Engineer: The target is a DUF6455 domain-containing protein: MGIVERVGMRLERQSHLMSVMMERLGVDQERAGQEQLGLGLARAVRSCMFCHHSAECEEWLSAHGERQPEAGPEFCGNRRFFGAHS

The starting antibody Fv is: VH: QVQLQQSGPRLVRPSQTLSLTCAISGDSVSSKYHLWSWIRQSPSRGLEWLGRTLLGFFGVNDYAVSVKSRITVNPDTSRNQFTLQLNSVTPEDTALYYCARMTVAHSDSSNGYFDYWGQGTLVTVSS VL: QSALTQPASVSGSPGQSITISCTGTSSDVRDDYAFNWYQQHPDKAPKVLLEENSKRPSGVSSRFSGSKSGNTASLTISGLQAEDQADYHCSSVDSDGYPVFGGGTKLTVL

Backbone model:
């Protein structure tokens, strides 16, 4: 069924983008999840859940698919968090 | 058809733990497309979001700052439900408690909205 | 105090149009985040009327419309009917990503 039935897909998209970004930047998910008893990761998830830069995020990830970037993109609200745990 | 059915005690004494359960039919608590929240309503504070479970989002739970030291939201996939535990309650926690499903529209400008709600449970915290 | 400010009450007569406002501060509510509106009849759970400022989920009457200008959202109810008597809540997301609600507006149909 069309676009209406897939209204909730935004959350799956955002989760996928965050996962790929963390993988691409070499983020240690176990270490990131231990910061402040999980509060750091929860804040990062909130930032990605309603991110207005999802299209830019997809384009950036496509452009960096085969490289290990030193840092995340400037538009990313989690750039510092990902850097701290990579 | 999605339905949320709440259960739990209506009277809790100060310093005890408030526990409520939300049973889901017509959907799954482990859905990748929706979030499962607890919201309460009181005359003094109106509607107040308390927390949610994000099973499909790194398994992270997310809690309002005002209650984060006292709250736990637990999904139970085997029973298709999720629970609220609020520790060390005071009379200020007296409220009408709702569970609710959040969905997020396709648009990048959508903040998500609560499309299905439980029937509500009025919990009184009193000696 | 609420990050979203609504009038405590509004009233109108059958057939009239009324508008309920909801104003956020720039420090608490981002100007690029959308507003949602919920209708709540007595002893019932809230029901979503509008999301993303003006979009009606399936089953919501076209008598309900919405708009946003800056940090102020508006819900307009045209052709007011007795069953529109209810509480109306606006909602958005604060700068930290937490859902926030307005204090609610009681609509009385006279």

How does it sit?

Analyst: All structures and outcomes here are computed predictions, and real binding may differ. Numbering is sequential along the target, heavy chain (HC) and light chain (LC).

HC F57, F58 and V60 cover a hydrophobic helical surface including target M18, M22, V45 and M49. HC D62 and LC Y98 hold target R46, HC D108 pairs with target R10, and LC D32 and Y33 rest against target H52.

Engineer: Is the interaction likely to be reinforced by LC G97D, in CDR-L3?

Analyst: No, it is predicted to stay as is. Glycine grazes target R46 and F50. Aspartate lies against that arginine but forms no salt bridge, despite the opposite charge. The starting design remains the parent.

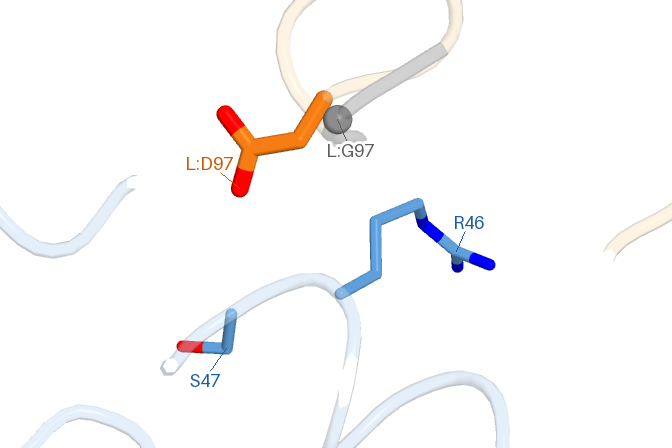
LC G97D by target R46 and S47, with the old residue gray, the new orange and the target blue. Only one of the repeated predictions is pictured each time, with dashes for its possible hydrogen bonds; the description keeps to bonds found in a majority of the models.

Engineer: Does combining HC D108Y, LC D32W and LC Y98I compromise recognition?

Analyst: No, predicted recognition is unaffected. HC 108 trades its salt bridge with target R10 for a backbone hydrogen bond, tryptophan only brushes target H52, and isoleucine keeps the packing on target R46 without the hydrogen bond. New contact between HC L54 and target V45 may compensate. The parent stays.

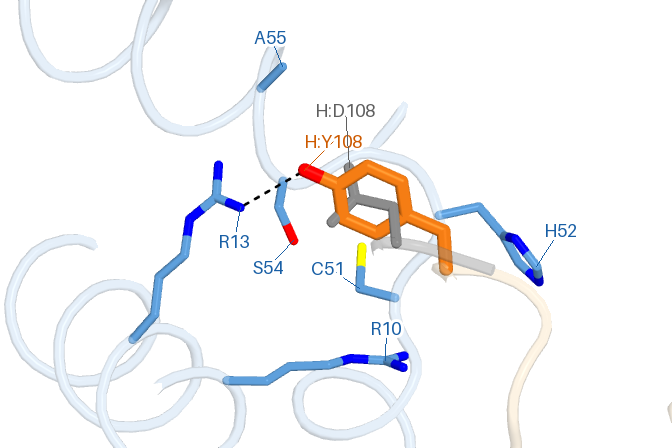
HC D108Y near target R10, H52 and S54.

Engineer: Can I order LC V93F, in CDR-L3, without worrying about losing binding?

Analyst: No, predicted binding drops. Valine has no consistent target contact, and the phenylalanine design cannot be placed reliably, so contacts don't explain the loss. Valine stays.

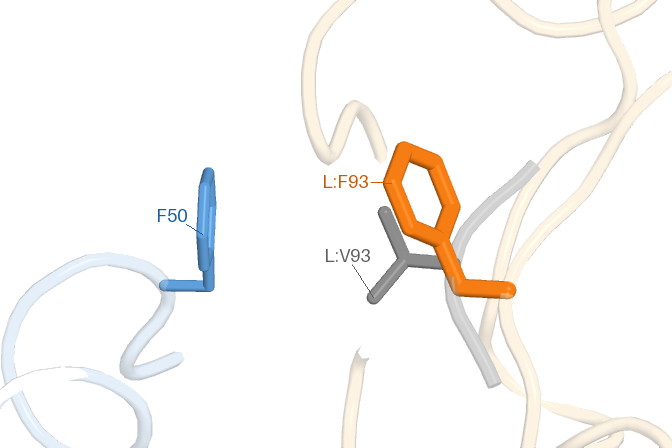
LC V93F near target F50.

Engineer: Does binding get worse or better with LC D32S, in CDR-L1?

Analyst: Neither is expected. Aspartate rests on target H52 while the smaller serine hardly reaches it, suggesting this contact contributes little. The parent is unchanged.

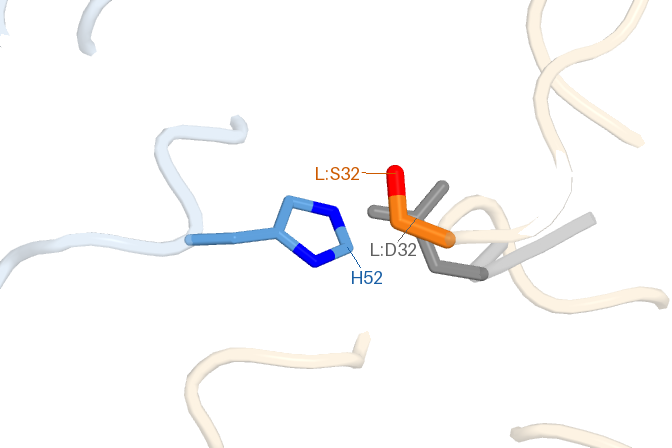
LC D32S beside target H52.

Engineer: Is the interaction likely to be reinforced by HC R52K, HC S109T and LC V93L together?

Analyst: No, it is predicted to match the parent, which stays. Both HC positions touch the target only lightly, before and after. Leucine gains packing on target F50, perhaps offset by losses elsewhere, including the HC D108 salt bridge to target R10.

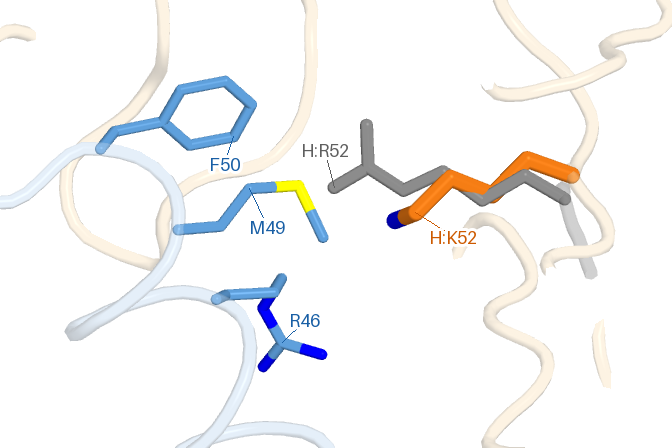
HC R52K near target R46, M49 and F50.

Engineer: Does HC N111A, in CDR-H3, compromise recognition?

Analyst: No, predicted recognition improves greatly, and this becomes the parent. Both residues merely skim target F50. Elsewhere, HC D108 gains hydrogen bonds to target S54 and LC Y33 gains one to the target F50 backbone, while HC S107 loses one to target R10. Removing the polar amide may let the neighbouring loops settle better.

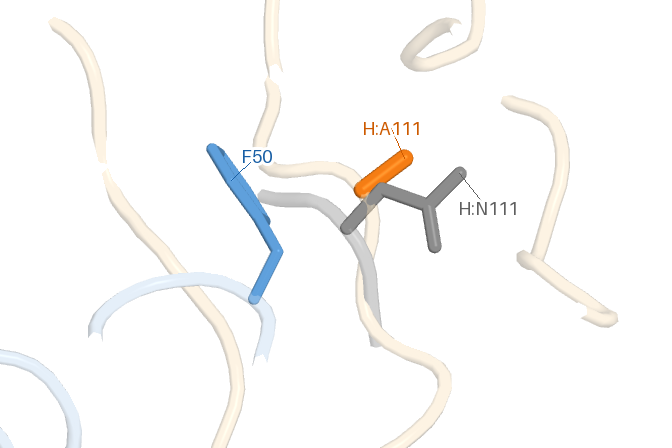
HC N111A beside target F50.

Engineer: Can I order HC A105G, in the same loop, without losing binding?

Analyst: Yes, binding is expected to hold steady. Alanine grazes target V7 and R10, and glycine only the latter, so the methyl seems dispensable. The parent is retained.

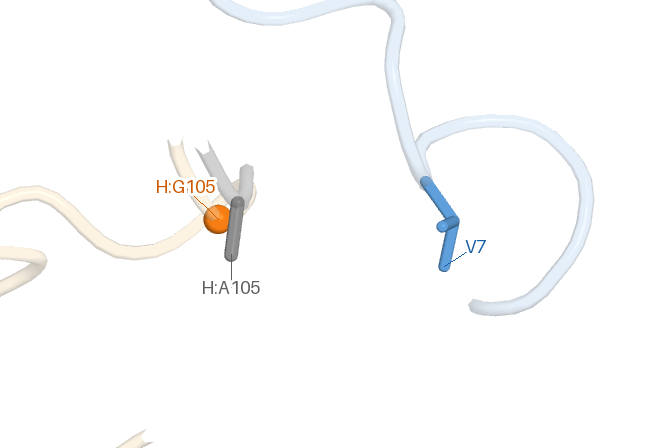
HC A105G near target V7.

Engineer: Does binding get worse or better with HC G112A, further along CDR-H3?

Analyst: Worse, by prediction, so glycine stays. Alanine presses on target F50, which glycine scarcely meets, but HC F57, V60 and D108 lose packing on target M49, A42 and H52 respectively. Despite some gains elsewhere, the methyl may shift the fit unfavorably.

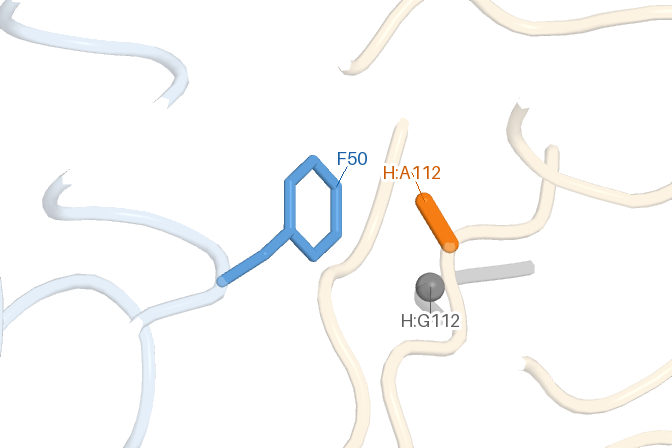
HC G112A beside target F50.

Engineer: Is the interaction likely to be reinforced by LC Y33E, in CDR-L1?

Analyst: No, it is predicted to be undermined. Tyrosine lies against target F50 and H52 and hydrogen-bonds to the former's backbone. Glutamate offers only a hydrogen bond to that histidine, probably a poor trade for a ring covering both. Tyrosine stays.

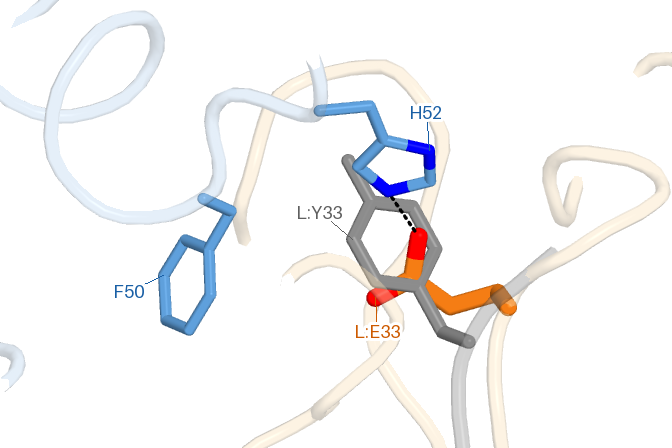
LC Y33E by target F50 and H52.

Engineer: Does combining HC H34Y, HC T103R and LC K55F compromise recognition?

Analyst: No, modelled recognition is unaffected. HC 34 still brushes target L11, and HC 103 still rests on target V7. The phenylalanine in CDR-L2 reaches target I3, where lysine had no stable contact, but the set brings no net gain and is left behind.

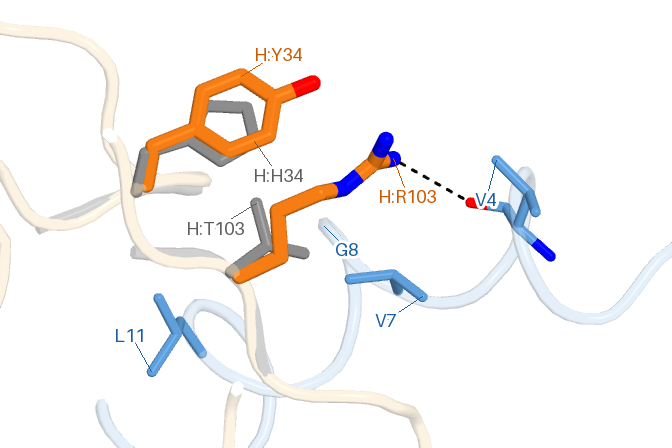
HC T103R and H34Y near target V4, V7, G8 and L11.

Engineer: Can I order HC V104L, HC A105G and LC S58F together without losing binding?

Analyst: Yes, binding is expected to improve, and all three enter the parent. In CDR-H3, leucine keeps valine's contacts with target R10 and L11 and extends to target M49 and F50, though HC D108 loses its bonds to target S54. The longer hydrophobic side chain is a plausible cause, since HC A105G alone is neutral and LC 58 makes no steady contact either way, but no design isolates it.

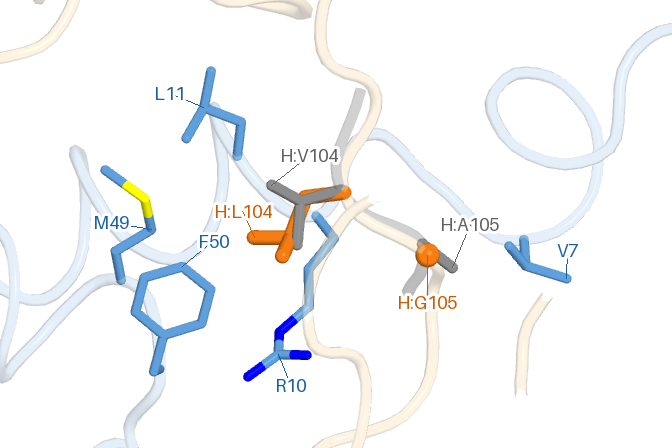
HC V104L and A105G among target V7, R10, L11, M49 and F50.

Engineer: Does binding get worse or better with HC L104R?

Analyst: Worse, the predictions say. Arginine retains much of leucine's packing and hydrogen-bonds to the target M49 backbone, but puts positive charge beside target R10. Repulsion in a largely hydrophobic spot probably outweighs the new bond. Leucine stays.

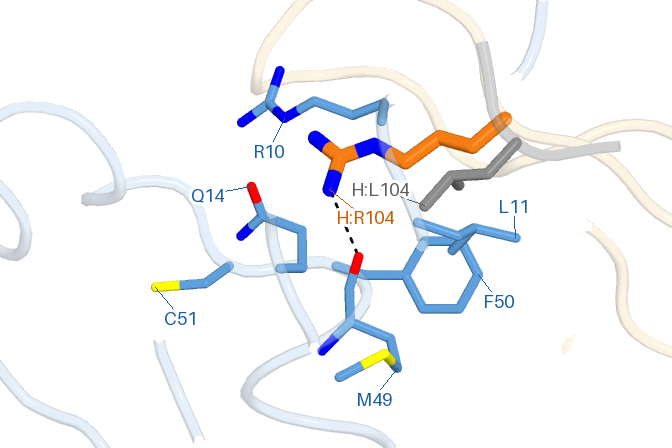
HC L104R among target R10, L11, M49 and F50.

Engineer: Is the interaction likely to be reinforced by HC R52Y, in CDR-H2?

Analyst: No, it is expected to stay as is. Arginine skims target R46 and F50, whereas tyrosine settles on target M49. With lysine also tolerated in a combined design, this position seems permissive. The parent keeps arginine.

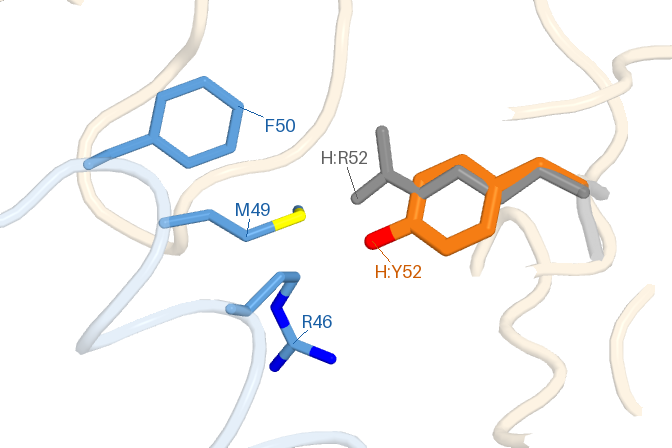
HC R52Y near target R46, M49 and F50.

Engineer: Does LC Y98D, in CDR-L3, compromise recognition?

Analyst: Yes, predicted recognition is compromised, so tyrosine stays. It both hydrogen-bonds to and lies along target R46. Aspartate substitutes a salt bridge, and HC R52 ends up near that same positive residue. Since isoleucine keeps the packing and is tolerated in a combined design, covering the arginine may matter more here than pairing its charge.

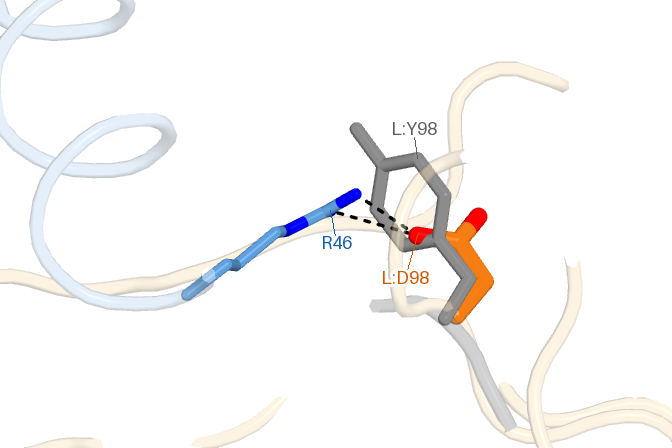
LC Y98D beside target R46.

Engineer: Can I order HC L54T, in CDR-H2, without losing binding?

Analyst: Yes, predicted binding improves, and this becomes the parent. Leucine leans on target V45, while threonine only grazes target L11. However, HC R52, F57 and V60 gain packing on target M49, C48 and V45 respectively, so the smaller residue may let its neighbours close in.

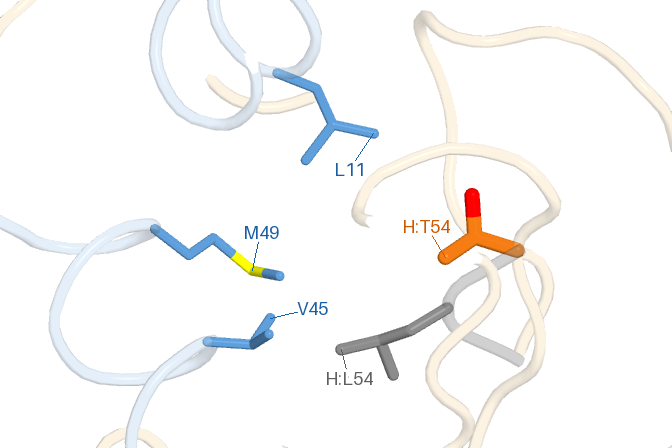
HC L54T near target L11, V45 and M49.

Engineer: Which design ranks highest overall?

Analyst: The one carrying HC L54T, V104L, A105G and N111A with LC S58F. It is predicted to be far better than the start, with a confidently modelled interface: VH: QVQLQQSGPRLVRPSQTLSLTCAISGDSVSSKYHLWSWIRQSPSRGLEWLGRTTLGFFGVNDYAVSVKSRITVNPDTSRNQFTLQLNSVTPEDTALYYCARMTLGHSDSSAGYFDYWGQGTLVTVSS VL: QSALTQPASVSGSPGQSITISCTGTSSDVRDDYAFNWYQQHPDKAPKVLLEENSKRPFGVSSRFSGSKSGNTASLTISGLQAEDQADYHCSSVDSDGYPVFGGGTKLTVL

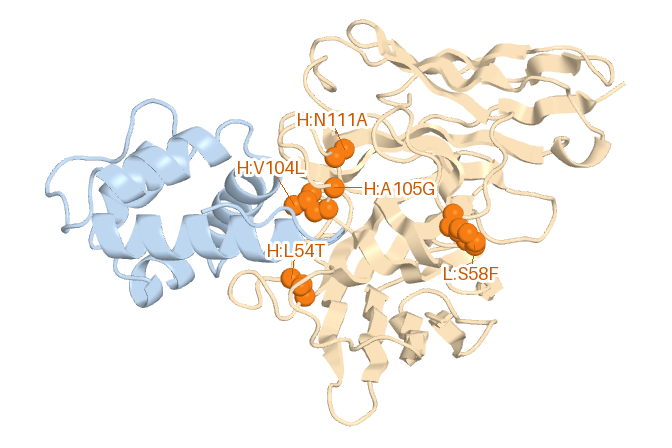
The final complex, with the target pale blue, the binder pale orange and the edited side chains as orange spheres.

Engineer: What does this target want from a binder?

Analyst: The predictions favor hydrophobic cover for its helices: aromatics at HC 33, 57 and 58, and aliphatic residues at HC 35, 60 and 104, where leucine spans target L11, M49 and F50. The best design pairs HC D62 and D108 with target R46 and R10, although the latter bridge seems replaceable. Tyrosine suits LC 33, against target F50 and H52, and LC 98, against target R46.

They also favor small residues beside these contacts: alanine at HC 111, glycine at HC 112 and threonine at HC 54. They disfavor positive charge at HC 104, acids replacing those two LC tyrosines, phenylalanine at LC 93 and even an added methyl at HC 112.